Side-chain chemistry of a minibinder against a Methylobacterium helix-turn-helix protein

This site asks a helical binder to grip a surface made largely of loops. The target, a helix-turn-helix domain-containing protein from an unclassified Methylobacterium, presents serine, glycine and proline among scattered charges and a few larger nonpolar groups, so a partner must accommodate exposed backbone as well as side chains.

Target sequence: MHSTPCCLIPFDRREGLSLAQAAKIAGKSVDTVRLWCLNHDIGRRVGGGSWVVSRVALTMFLDDDRHALNAYLSGSRSEQDVAPYFHRLGLDSLLRDWARSA

Starting minibinder, 85 residues: SLKAEIQRRLEESRAQLREYHRLAEAGRLSQRLHEDIEGLQRAAHRFAGYVARPGVDLANAHPVFLGIEHDMAELRKAVERELAQ

The predicted pose of the binder on its target:
């Protein structure tokens, strides 16, 4: 399945990791994380360039929280199933910035 | 209503994406741009389903909608650039 649902939409570099950074966090190879982006949508190519992994989606994936990941990929940011992940990762400023732009 | 406006504009973007996809399938666009078009089609499709849910939090939905529209604008520029060659 080749899918890039709402991962890193809106894009913000504070949420982003390189493949190498994500691999280090997960304790896996870069190739493994690249396959996760392809198969589980935890990252996407940005501007036709390098892969960027979402810190939020990666954490949901590593927690095996399929419900939260599915909600995030559908477009949820501030709802109860998703917002706690932003909080855990110190990304509350993104939620505030997005609420302000609404 | 705000929901109806989001849905209307999202459907306009989805229609434009279908046209770009036809160009890509016809070999008129690079493979990279073809992949970008398909990715945004899937994001817009998935987001359309989310927005359609009864009780959707529109304050939460609006920033993601703006992100999709931004990505659509960047894609349009890339498509126009490739077609100009």
């Amino acid at each position: 399945m080749h899918s890039t649902p709402c991962c890193l939409i809106p894009f913000d570099r504070r949420e982003g990791l390189s493949l190498a950074q994500a691999a280090k966090i997960a304790g896996k190879s870069v190739d493994t994380v690249r396959l996760w982006c392809l198969n589980h949508d935890i990252g996407r190519r940005v501007g036709g360039g390098s892969w960027v992994v979402s810190r939020v989606a990666l954490t949901m994936f590593l927690d095996d929280d399929r419900h939260a990941l599915n909600a995030y990929l559908s477009g949820s940011r501030s709802e109860q199933d998703v917002a706690p992940y932003f909080h855990r990762l110190g990304l509350d400023s993104l939620l505030r910035d997005w609420a302000r732009s609404a | 209503s705000l929901k109806a406006e989001i849905q209307r504009r999202l459907e306009e973007s989805r229609a434009q994406l279908r046209e770009y996809h036809r160009l890509a399938e016809a070999g008129r666009l690079s493979q990279r741009l073809h992949e970008d078009i398909e990715g945004l089609q899937r994001a817009a499709h998935r987001f359309a389903g989310y927005v359609a849910r009864p009780g959707v939090d529109l304050a939460n939905a609006h920033p993601v909608f703006l992100g999709i529209e931004h990505d659509m604008a960047e894609l349009r520029k890339a498509v126009e650039r490739e077609l100009a060659q």

The binder meets the target with its second and third helices. All structures and binding effects here come from computation, not experiment. Each mutant is made from the best design so far and compared with it.

The first mutant is Y50R+V64A. Y50, on helix 2, lies against target S74, G75 and S76 and hydrogen-bonds to E79, while V64, on helix 3, touches target C6, G75 and R77. The variant is predicted to behave as a severely compromised binder. It has no reliable placement; lost aromatic and aliphatic packing may be responsible, but the two effects cannot be separated.

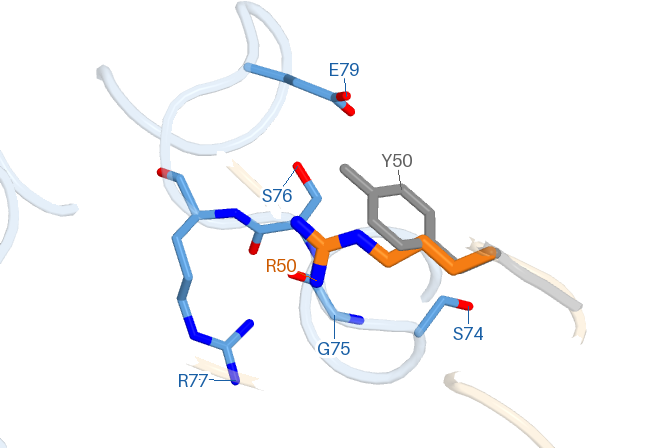
Y50R laid onto the earlier pose near target S74 to R77 and E79, with the old side chain gray, the new one orange and target residues blue. Only one of the repeated predictions is pictured each time, with dashes for its possible hydrogen bonds; the description keeps to bonds found in a majority of the models.

G67I replaces a helix 3 glycine that grazes target I9 and P10. The change is predicted to hurt binding badly. No convincing complex forms, perhaps because there is no room for a branched side chain.

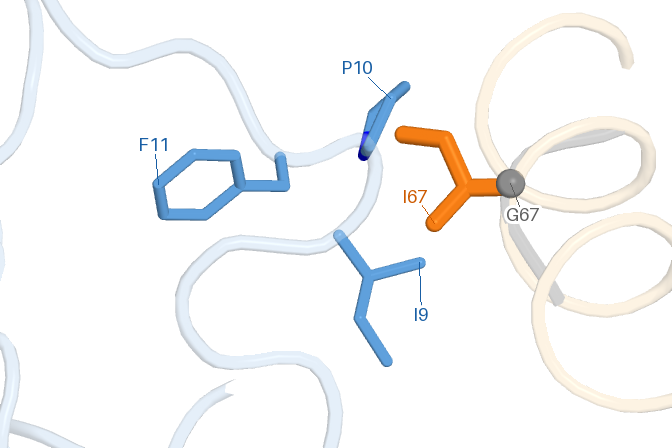
G67I laid onto the earlier pose beside target I9, P10 and F11.

P63Q alters a helix 3 proline resting on target W98 and A102. With this mutation, the binder's hold is expected to loosen. The binding geometry becomes uncertain, and a polar amide plausibly suits this nonpolar patch poorly.

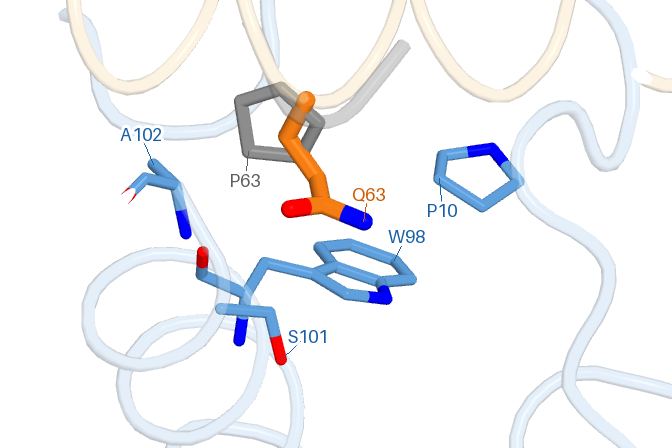
P63Q with target P10, W98, S101 and A102.

R46L+R53K changes two arginines. R46, on helix 2, contacts target P5, L73 and S74, hydrogen-bonding to the last, and loop residue R53 brushes target E79. The variant is modelled as a weaker binder. It lacks a dependable pose, and either substitution could be the cause.

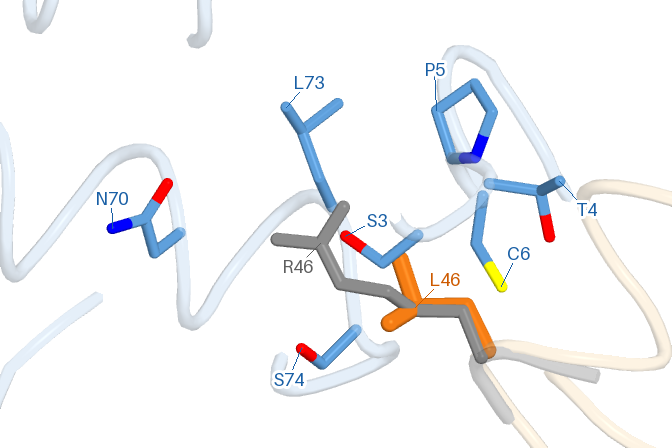
R46L with target residues including P5, L73 and S74.

R32I replaces a helix 2 arginine lying against target G48. The change helps predicted binding and is carried forward. I32 only skims target G47 and G48, while binder A43 gains contact with target C6. Removing a positive charge near target R45 may help, though the contacts do not establish this.

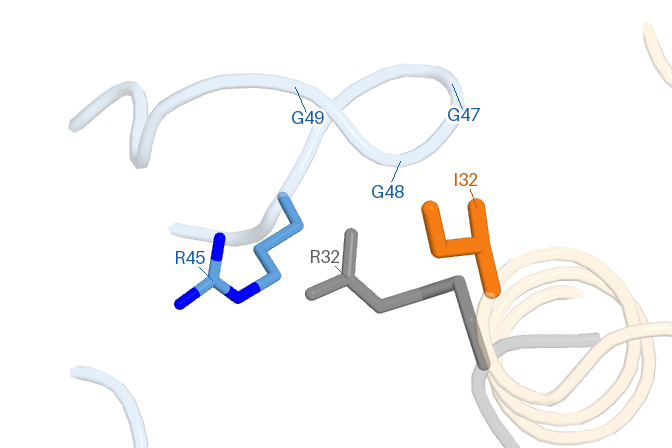
R32I with target R45, G47, G48 and G49.

G39N+R42E falls on helix 2, where G39 has no steady partner and R42 now meets target T4 through packing and a backbone hydrogen bond. With both mutations present, the hold is expected to loosen sharply. No clear pose emerges; added bulk or reversed charge could be at fault.

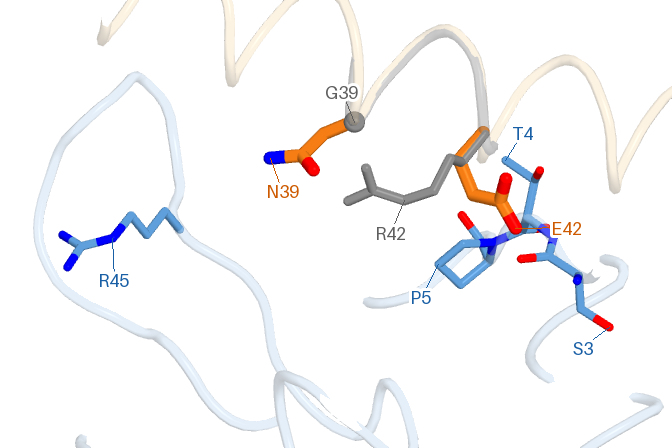
G39N+R42E laid onto the earlier pose near target S3, T4, P5 and R45.

R42E alone changes the same neighbor of target T4 and leaves G39 intact. This variant is also predicted to be a much poorer binder, again without a settled pose. Glutamate is therefore enough to do the damage, suggesting that arginine's charge or reach matters.

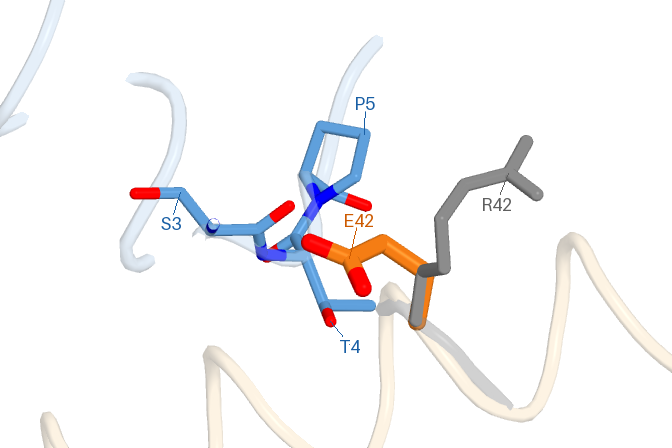
R42E laid onto the earlier pose near target S3, T4 and P5.

A44S+P63I involves A44, on helix 2 with no lasting target contact, and P63, which rests on target W98. The change greatly helps computed binding, and both mutations are kept. S44 still has no partner, whereas I63 reaches target P10 as well as W98. Binder I32 now packs against target G47, and binder D36 hydrogen-bonds to that glycine's backbone. Less favorably, binder N60 loses packing with target S78, and binder D57 approaches the like-charged target E79. Fuller coverage of the nonpolar patch is a likely explanation, but neither mutation is tested alone.

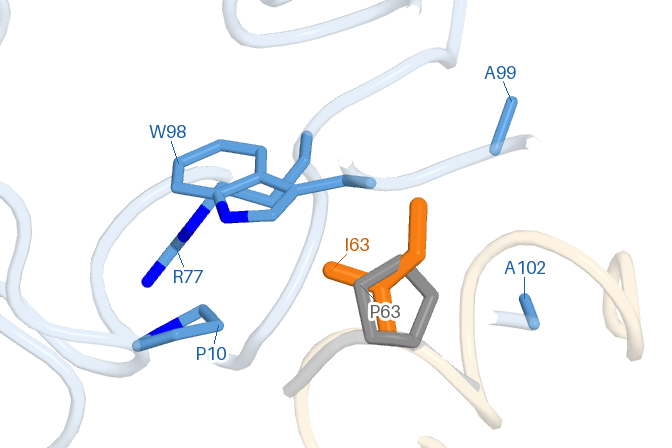
P63I with target P10, R77, W98, A99 and A102.

In R46N+N60D, the original R46 lies against target P5, L73 and S74, and N60, on helix 3, hydrogen-bonds to the backbone of target G75, R77 and S78. With this pair, the predicted hold loosens greatly. The binder cannot be placed with confidence. Aspartate lacks the amide's hydrogen-bond donor and asparagine lacks arginine's reach, so either may contribute.

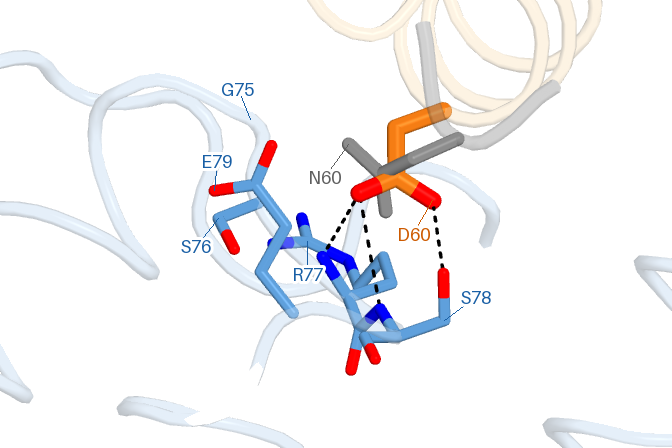
N60D beside the target loop from G75 to E79.

R53H changes the loop arginine that lightly touches target E79. The variant is computed to be a far weaker binder. H53 has no steady contact, although binder D57 gains a backbone hydrogen bond to target E79. Losing a positive charge near these acids may be costly.

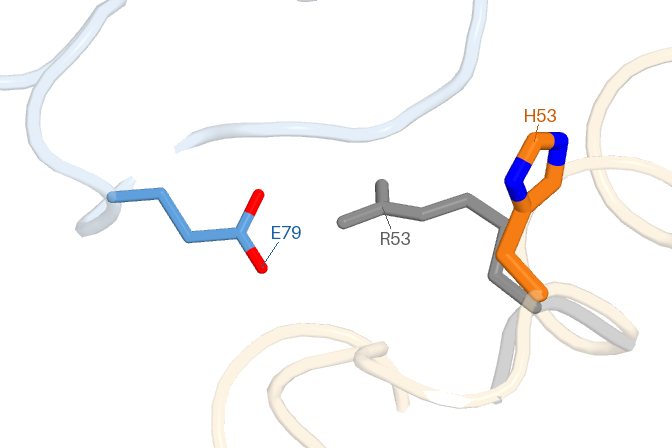
R53H with target E79.

R53K keeps the charge at that same glancing contact with target E79. The change is predicted to hurt binding severely. Lysine also fails to engage the target, so charge alone is insufficient. Arginine's longer, forked end may matter, but so faint a contact hardly explains so large a loss.

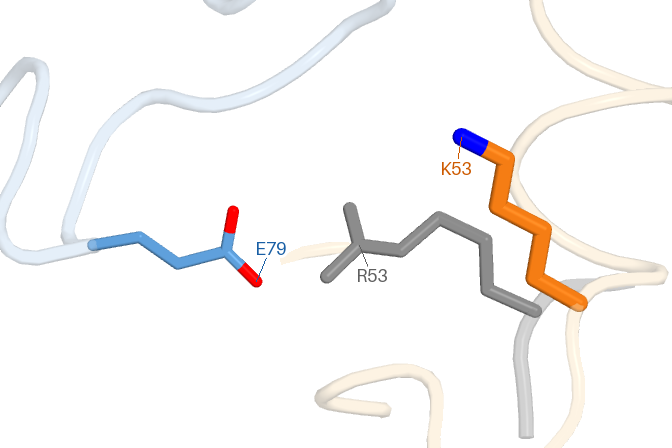
R53K with target E79.

V64Q replaces the valine sitting against target G75 and R77. With glutamine there, the hold is expected to slacken greatly. No trustworthy pose results, possibly because a longer, polar group fits badly so close to the target loop.

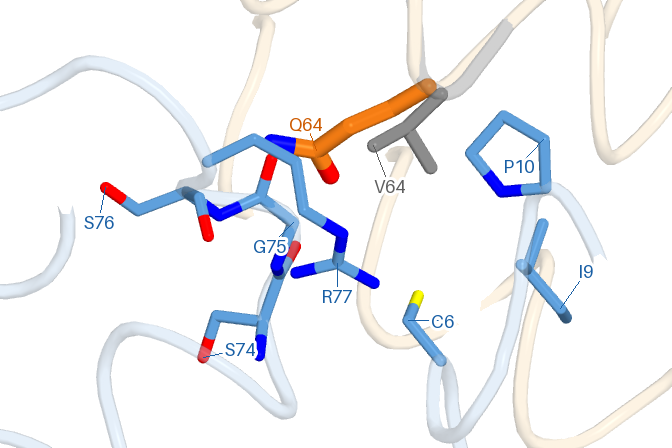
V64Q laid onto the earlier pose among target residues including C6, G75 and R77.

I32W+R46Q alters I32, against target G47 and G48, and R46, against target P5, L73 and S74. The variant is modelled as a heavily compromised binder. W32 keeps both glycine contacts, but Q46 retains only target P5. This points toward position 46 without clearing the tryptophan.

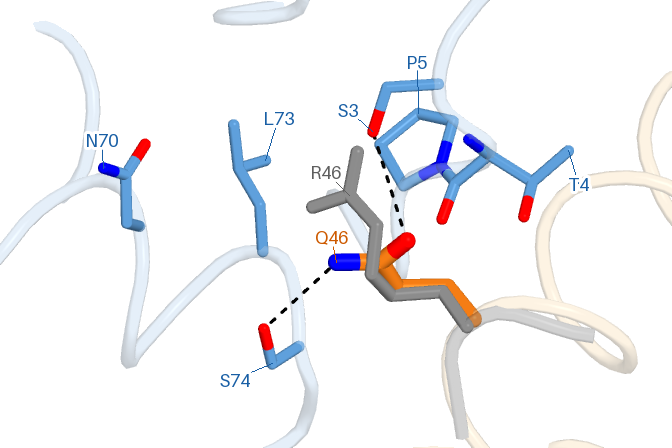
R46Q with target residues including P5, L73 and S74.

R46F changes only the arginine spanning target P5, L73 and S74. It hurts predicted binding greatly. F46 touches just P5, and binder I32 and D36 lose their contacts with target G47. A rigid, uncharged ring apparently cannot bridge the same surfaces.

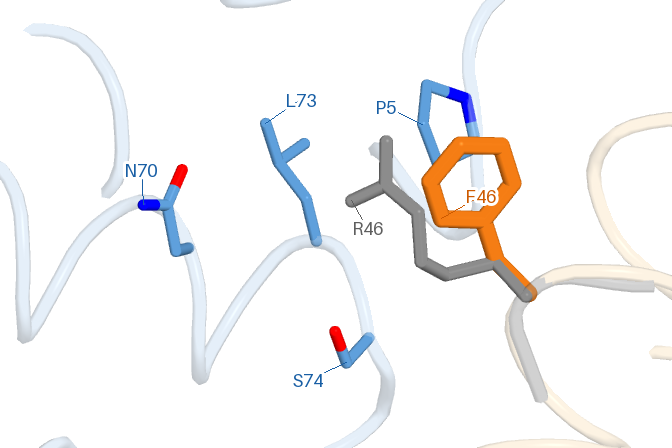
R46F with target P5, N70, L73 and S74.

F47L trims a helix 2 ring that now only skirts target C6, S74 and G75. With leucine present, the hold is predicted to weaken drastically, and the pose is unresolved. Those light contacts do not explain the result; the ring might support the binder's own helix packing.

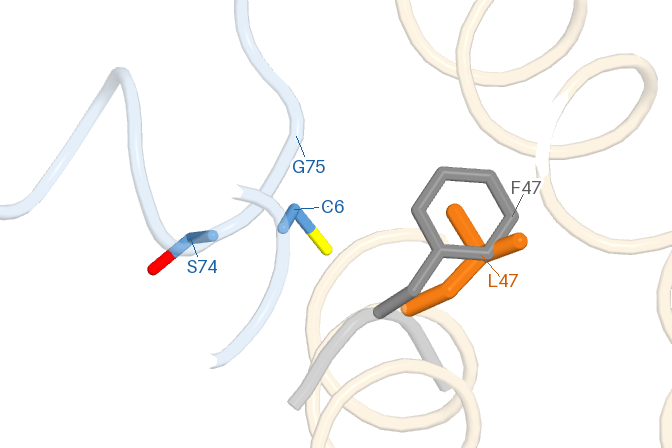
F47L laid onto the earlier pose near target C6, S74 and G75.

D36S replaces the helix 2 aspartate that hydrogen-bonds to the backbone of target G47. The variant is predicted to behave as an improved binder and is kept. The pose shifts, and S36 bonds to the backbone of target S3. Binder L40 gains packing with target P5, binder R46 a salt bridge with target D41, and binder D57 a backbone hydrogen bond to target E79. Binder I32 and H62 release target G47 and A102, respectively. The smaller, neutral side chain may permit a better overall seating.

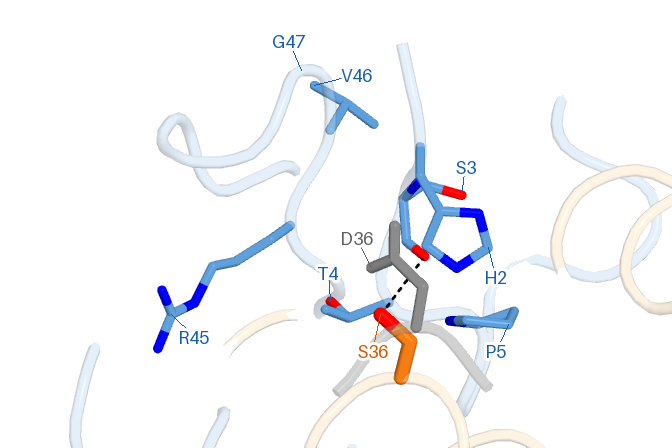
D36S with target H2 to P5 and R45 to G47.

The best design overall is R32I+D36S+A44S+P63I, with a confidently modelled interface and far better predicted binding than the start.

Final sequence: SLKAEIQRRLEESRAQLREYHRLAEAGRLSQILHESIEGLQRASHRFAGYVARPGVDLANAHIVFLGIEHDMAELRKAVERELAQ

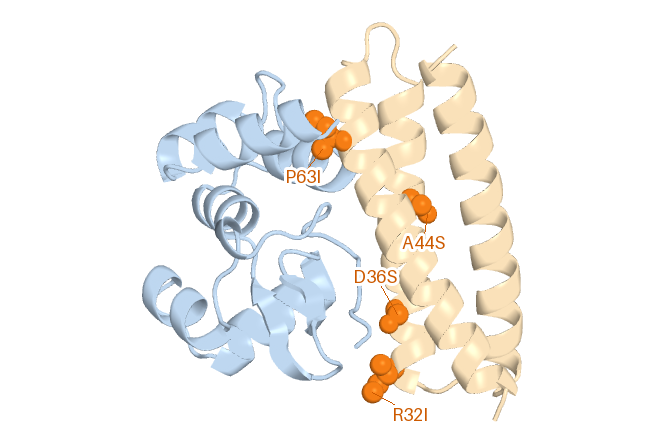
The whole final complex, with the target pale blue, the binder pale orange and side chains that differ from the start as orange spheres.

The predictions favor arginine at binder positions 42, 46 and 53. In the final model, the first two form salt bridges with target D41 and the third with target E79. Binder E35 and D71 pair with target R45 and R44, respectively, though neither acid is varied. Along the target's G75 to E79 loop, the favored binder offers an aromatic hydrogen-bonding group at Y50, a neutral amide at N60 and a compact nonpolar side chain at V64, with Y50 and N60 tested only in double mutants.

The predictions also favor isoleucine at 63, introduced alongside S44, to cover target P10, W98 and A102, together with isoleucine over arginine at 32 and serine over aspartate at 36. They argue against glutamine at 63 or 64, bulk at G67, an acid at 42, and replacing R46, F47 or R53, even where a contact looks slight or the substitution seems conservative.